User: The target is a bacterial DUF4265 domain-containing protein, and its site spans several strands and nearby loops.

Target sequence: MSNDPIAKVLFRVPDDEGSATVEMLWTIPLGDERYKLDNSPFYAYGVSWQDTVFAPVDAQEGLPTFQSVVAKSGNRTVRIILDPPVSPGNTSDQVLQGLVALGCSYEGANPGYMSVNIPPGIELQQVCSYLVQQDAQWEHADPTYESLFPDEA

Starting minibinder: MSLSLDDEYRDEFREKLEEIVGGEVEAGDRPWVFIVEDPPPDFLAELNELADELQERLEEDGEPYQIRWSMRQVGNRARVTVQDRIVR

Here is the predicted structure of the unmutated complex.
């Protein structure tokens, strides 16, 4: 049972190249400045669909802005680059259909870039192995690569 | 994903962005990408309000899209992307 998402939370994603990315995610307000995410993030790390976050209104922006995770939903996130960009029936579409067959869902920023949601009942390693088998260009988003493989620094 | 809307929605959105910025907003490499120079300090709040207005208009017009947006800024130059939410 879910309410329609009616609130928005801003995520700030710093990167190392002198740029800053922000993205707005649709959320369900839970009260006490807490929100349940109703998007799979395109850029933010460490958060996934249906996580509960603490997002107080930023005094300067005037918008609820992500500060911390309150509770993990059990969903995980990977991101993929599709070349060629997806179109009906092409090889990239077949990759996406394979992810759906594994039980994942996805949102696209554009036809060449997808955020993939991996629900709690699906083994992360099965999805990762599938993407490697498909020779896909992809990354860990939640959990992050660093959190999964801390000894590889 | 990409919005498949009448050009009038996009042109109006761009014009309203120009009002917020107080200057010209360039079209980007895709229909709902906008290039903003020197975004003002309250730009994100204004952009979010504008996106809310677009969302309300789409609902009134019976369009099934849910609007999400992002911005990537390098120096003075910001690339704003507006896209449809893909249902899971």
């Amino acid at each position: 049972m879910s309410n329609d998402p009616i609130a928005k939370v801003l995520f700030r994603v710093p990167d190392d190249e002198g740029s800053a990315t922000v993205e707005m995610l649709w959320t369900i307000p839970l009260g006490d400045e807490r929100y349940k995410l109703d998007n799979s993030p395109f850029y933010a790390y460490g958060v996934s669909w249906q996580d509960t976050v603490f997002a107080p209104v930023d005094a300067q922006e005037g918008l609820p802005t992500f500060q911390s995770v309150v509770a993990k939903s059990g969903n995980r996130t990977v991101r993929i680059i599709l070349d060629p960009p997806v179109s009906p029936g092409n090889t990239s579409d077949q990759v996406l259909q394979g992810l759906v067959a594994l039980g994942c869902s996805y949102e696209g920023a554009n036809p060449g870039y997808m955020s993939v949601n991996i629900p709690p009942g699906i083994e992360l390693q099965q999805v990762c192995s599938y993407l490697v088998q498909q020779d896909a260009q992809w990354e860990h988003a939640d959990p992050t690569y660093e959190s999964l493989f801390p000894d590889e620094a | 994903m990409s919005l498949s809307l009448d050009d009038e929605y996009r042109d109006e959105f761009r014009e309203k962005l120009e009002e917020i910025v107080g200057g010209e907003v360039e079209a980007g490499d895709r229909p709902w990408v906008f290039i903003v120079e020197d975004p003002p300090p309250d730009f994100l709040a204004e952009l979010n309000e504008l996106a809310d207005e677009l969302q309300e208009r789409l609902e009134e017009d019976g369009e099934p899209y849910q609007i999400r947006w992002s911005m990537r800024q390098v120096g003075n130059r910001a690339r704003v992307t507006v896209q449809d939410r893909i249902v899971r």

How do they fit together?

Expert: The binder's second strand pairs with the target's backbone from A20 to W26. Its second helix lies against target K8, V22, W26 and L63, and its N-terminus reaches target G108. Every structure and outcome here reflects how a prediction model sees the interface, rather than a laboratory measurement.

User: What happens with Q to E at position 55, R to K at position 68 and M to Y at position 71?

Expert: Predicted binding is much weaker. On the binder's pairing strand, R68 forms salt bridges with target E23 and E107. The shorter lysine keeps E23 and F42 but loses N39, S40 and E107. Binder E55 and Y71 retain their target partners, W26 and V22. Position 68 is thus a plausible cause, though it is not isolated.

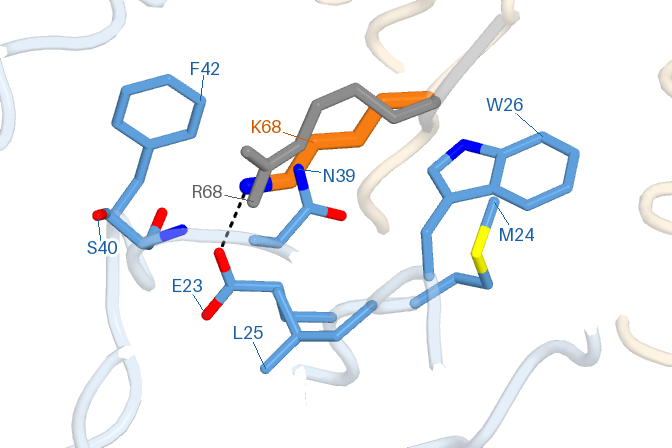
R to K at position 68 near target E23, N39 and F42, with the old side chain gray, the new orange and target residues blue. In every panel, a dashed line is a polar contact in that particular model; some don't hold up in repeat predictions, and the text doesn't count them.

User: And N to Y at position 48?

Expert: Predicted binding is about the same, so the parent sequence stays. On the binder's second helix, tyrosine keeps target L63 and adds packing on target K8 and a hydrogen bond to its backbone, without evident benefit.

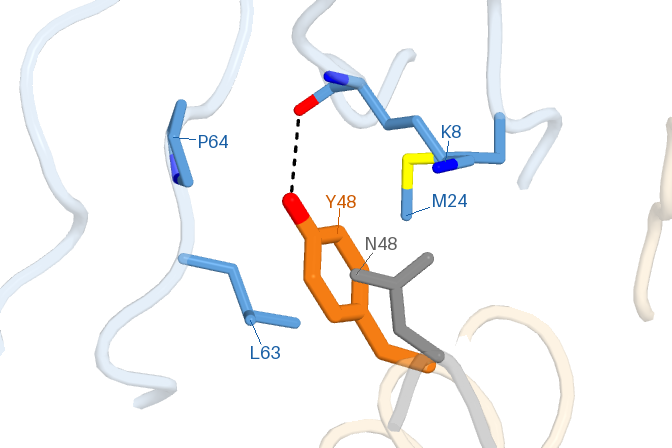
N to Y at position 48 near target K8, M24 and L63.

User: What about D to E at position 52?

Expert: The variant is level by the score and is not kept. This helix position loses its salt bridge to target K8, suggesting that the pair contributes little.

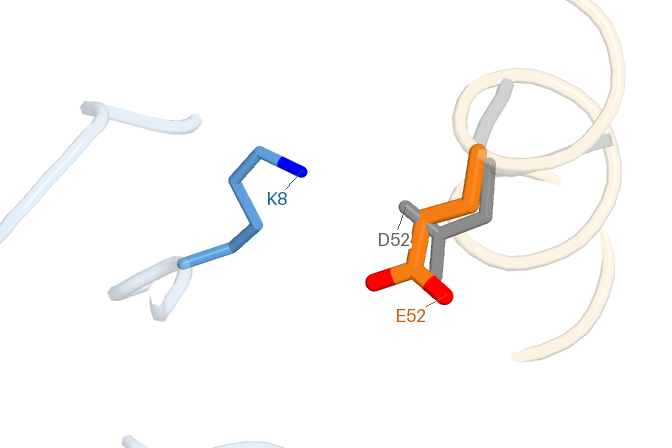
D to E at position 52 beside target K8.

User: How does R to H at position 72 fare?

Expert: It is predicted to improve binding and enters the parent sequence. This strand position trades a salt bridge with target D15 and contacts with S19 for a hydrogen bond to target T21. A compact polar side chain may suit the neighboring strand better.

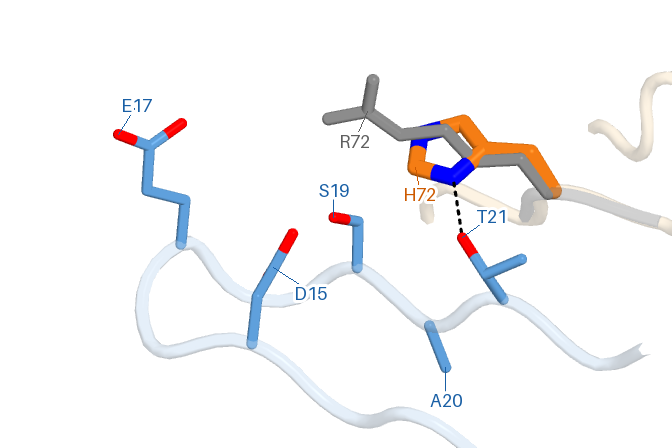
R to H at position 72 near target D15, S19 and T21.

User: What about N to R at position 48, A to I at position 51 and M to A at position 71?

Expert: Together they are predicted to impair binding greatly. Binder R48 loses the parent sequence's hydrogen bond to target K8 and brings a like charge near it. Binder A71 keeps its backbone pairing but stops packing against target V22, while binder I51 finds no lasting partner. Repulsion and lost packing could both contribute.

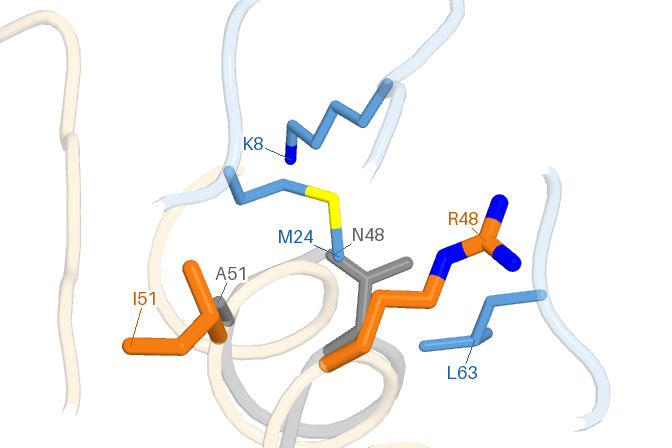
N to R at position 48 and A to I at position 51 near target K8, M24 and L63.

User: And L to Y at position 44, R to K at position 68 and V to K at position 87?

Expert: This variant is inferior by the score. Binder Y44 retains leucine's partners, and K87, in the binder's tail, gains hydrogen bonds to target S40 and S105. Binder K68 again loses the salt bridge to target E107, which K87 touches without replacing that bridge. The loss may outweigh the gains.

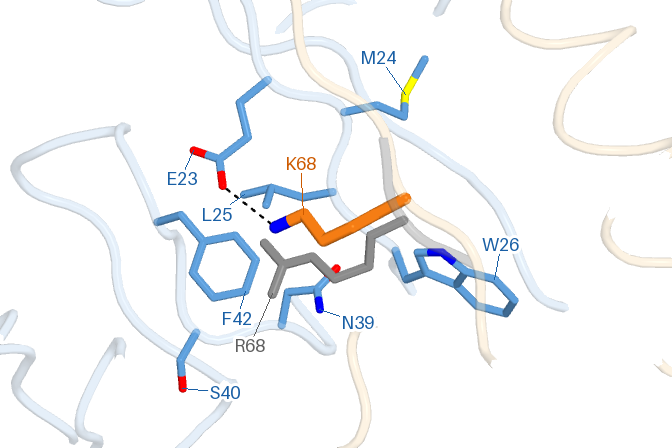
R to K at position 68 near target E23, S40 and F42.

User: What does S to I at position 70 do?

Expert: Predicted binding is weaker. This strand residue keeps target Y43 but exchanges E23 for F42, while binder M71 and Q83 lose their packing on target V22 and F42, respectively. Isoleucine may be bulky enough to disturb its neighbors.

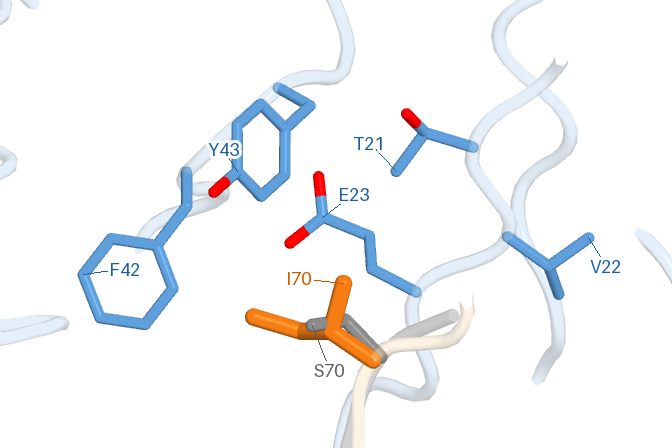
S to I at position 70 near target E23, F42 and Y43.

User: And Q to V at position 83?

Expert: Predicted binding is stronger, and the mutation is carried forward. On the binder's third strand, valine rests against target A109, where glutamine touched F42. Its preference for strands and its small nonpolar surface may help, though the contacts alone do not settle why.

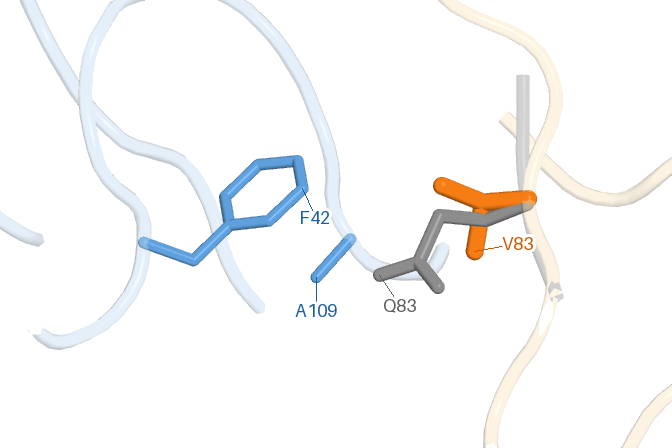
Q to V at position 83 near target F42 and A109.

User: What about R to E at position 30, R to P at position 68 and V to M at position 87?

Expert: The combination is far inferior by the score. Binder E30 loses target N110, and binder M87 leaves target E107. Binder P68 touches target W26 but gives up both salt bridges. Proline also lacks a backbone NH and may distort the strand, although its share is uncertain.

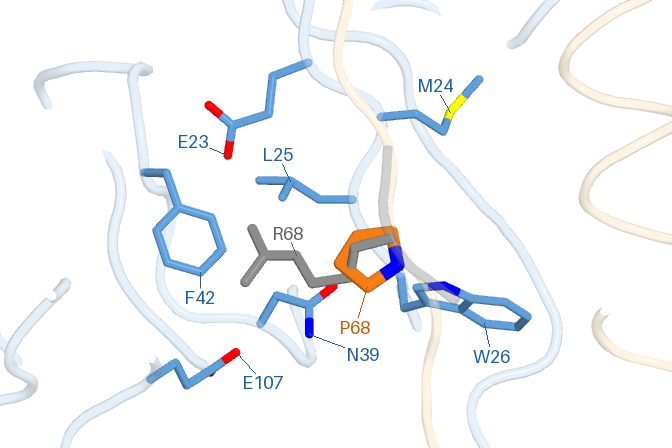
R to P at position 68 near target E23, W26 and E107.

User: How about S to E at position 2?

Expert: Predicted binding is essentially unchanged. Glutamate gives the binder's N-terminal loop a contact with target P111, but the parent sequence keeps serine.

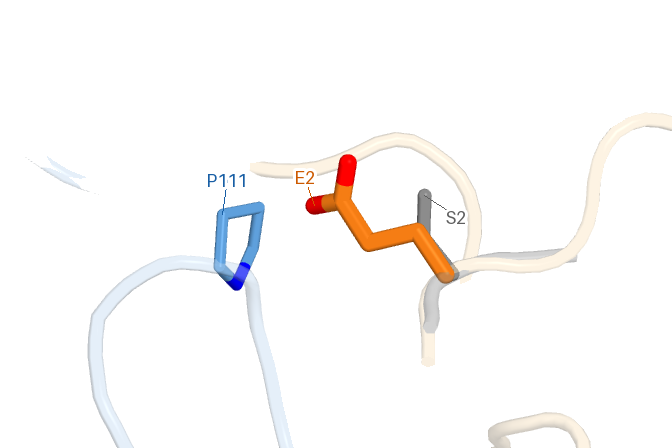
S to E at position 2 beside target P111.

User: And N to D at position 48, R to S at position 68 and V to R at position 87?

Expert: This variant is superior by the score and becomes the parent sequence. Binder D48 forms a salt bridge with target K8. Binder S68 surrenders arginine's contacts, but binder R87 now bridges to target E107, hydrogen bonds to S40 and S105, and lies against W49. Binder R85 also moves from target D38 to N39 and S40. The tail arginines seem to take over the role of binder R68, though no single mutation can be credited.

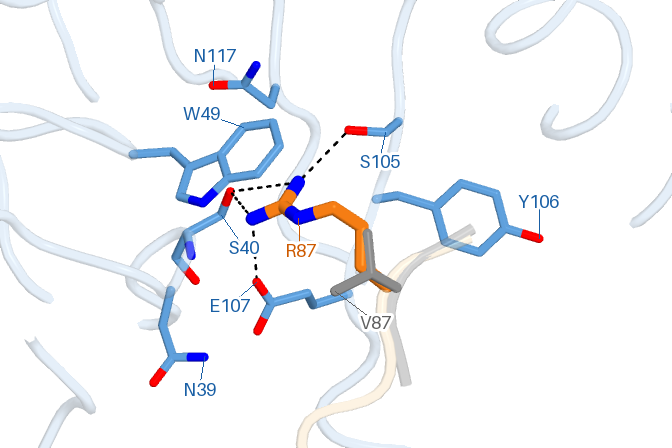
V to R at position 87 near target S40, W49, S105 and E107.

User: What does R to E at position 85 do?

Expert: It is predicted to impair binding sharply. In the parent sequence, binder R85 touches target N39 and F42, bonds to the S40 backbone and pairs with E107. Glutamate holds none of these, plausibly because E107 repels it. The binder shifts, and its M1 loses target G108 and N110.

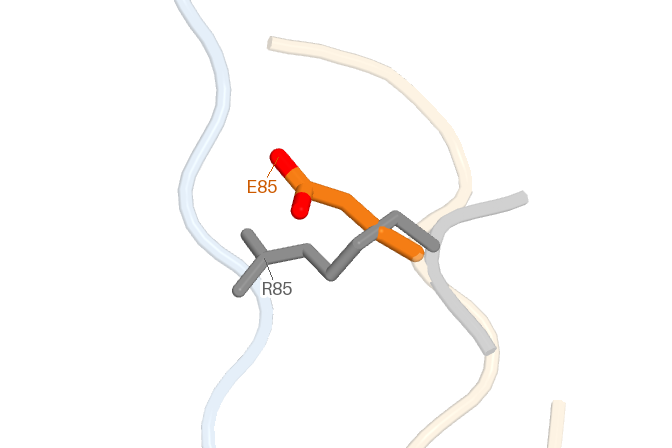
R to E at position 85, with the old binder laid onto the new pose and no target residue close enough to draw.

User: And M to P at position 1?

Expert: The score hardly moves, and methionine stays. Proline loses the backbone hydrogen bond to target G108 and packing on N110, P111 and M114, so these terminal contacts appear dispensable.

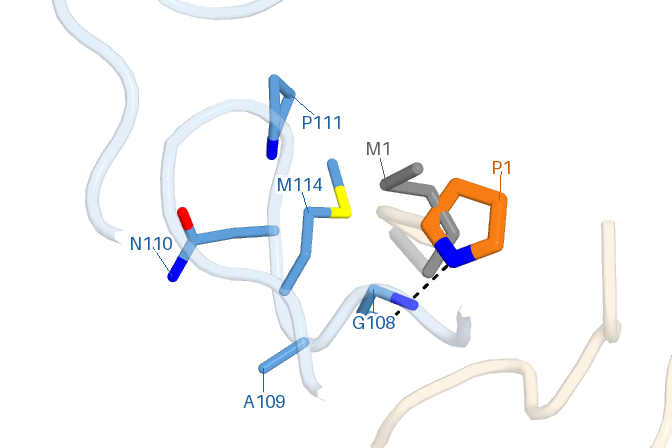
M to P at position 1 near target G108, N110, P111 and M114.

User: What about S to V at position 70?

Expert: Predicted binding is comparable, and serine stays. Valine preserves packing on target E23 and Y43, and binder M71 regains target V22. Being smaller than isoleucine may explain why it is tolerated.

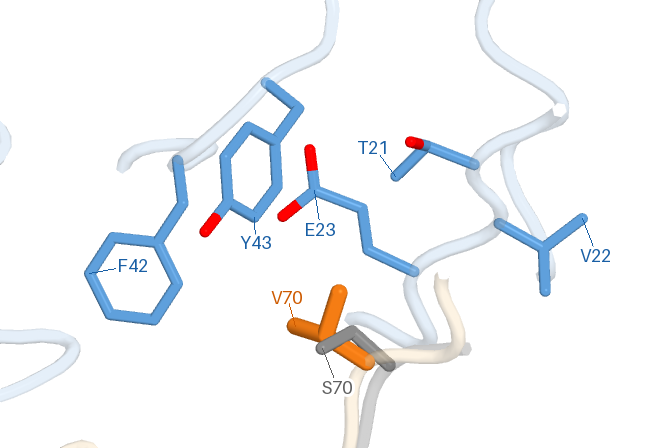
S to V at position 70 near target E23, F42 and Y43.

User: How does S to E at position 2 fare in this parent sequence?

Expert: Again it makes little difference to predicted binding and is not kept. Serine only grazes target A109 to P111, and glutamate's closer contact with P111 brings no clear gain.

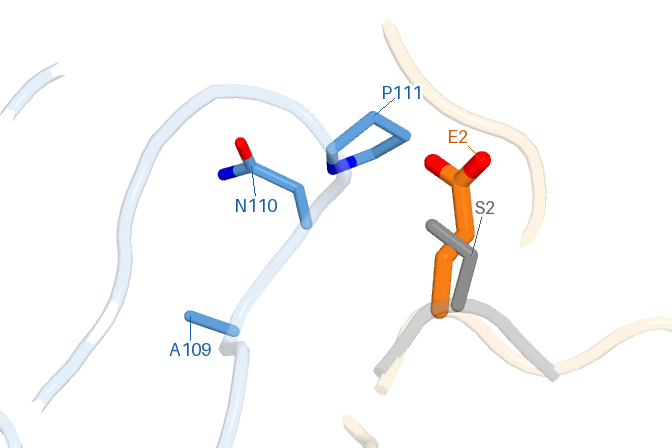
S to E at position 2 near target A109, N110 and P111.

User: And M to I at position 1?

Expert: It roughly ties the parent sequence by the score and is set aside. Isoleucine keeps the backbone bond to target G108 but sheds methionine's packing, which again appears to matter little.

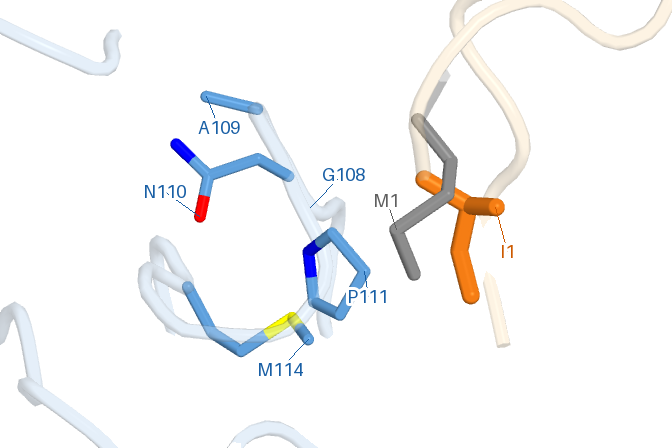
M to I at position 1 near target G108, N110 and M114.

User: What about G to A at position 75?

Expert: Predicted binding holds steady, and glycine stays. This binder loop gains a backbone hydrogen bond to target G18, with no apparent advantage.

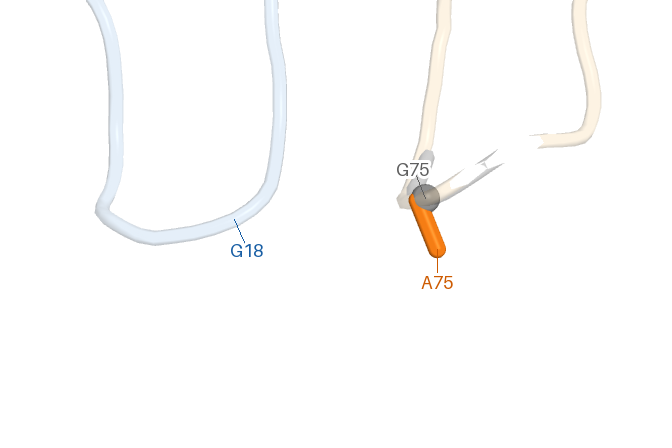
G to A at position 75 beside target G18.

User: Which design is best overall, and what does this target want?

Expert: The best by the score is: MSLSLDDEYRDEFREKLEEIVGGEVEAGDRPWVFIVEDPPPDFLAELDELADELQERLEEDGEPYQISWSMHQVGNRARVTVVDRIRR

It carries N to D at position 48, R to S at position 68, R to H at position 72, Q to V at position 83 and V to R at position 87. Its predicted binding is much stronger than the starting design's, and its modelled interface is confident.

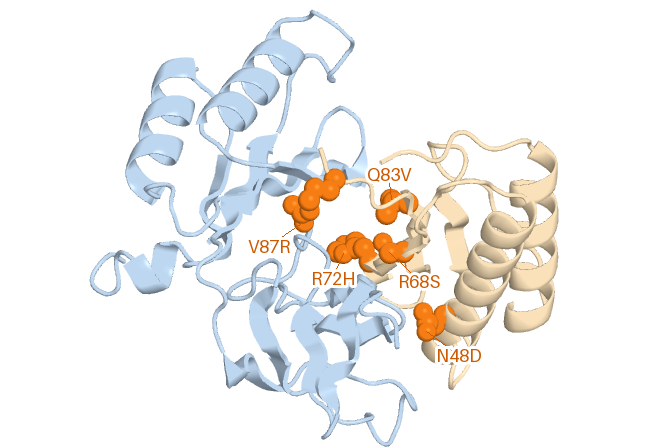
The final complex, with the target pale blue, the binder pale orange and side chains that differ from the start as orange spheres.

The predictions favor a binder strand, I67 to Q73, paired along target A20 to W26, with binder W69 against target L10 and M24. They prefer a small residue at binder position 70, histidine at 72 facing target T21, and valine at 83, although that valine has no steady target contact in the final model.

They also favor binder arginines at 85 and 87 around target S40 and E107, and aspartate at binder position 48 facing target K8, though D48 and R87 are supported only jointly with S68. Binder positions 1, 2, 52 and 75 tolerate the mutations tried. The predictions disfavor an acid at binder position 85, isoleucine at 70, and combinations that remove binder R68 without supplying another salt bridge to target E107. The same goes for the combination of binder R48, I51 and A71.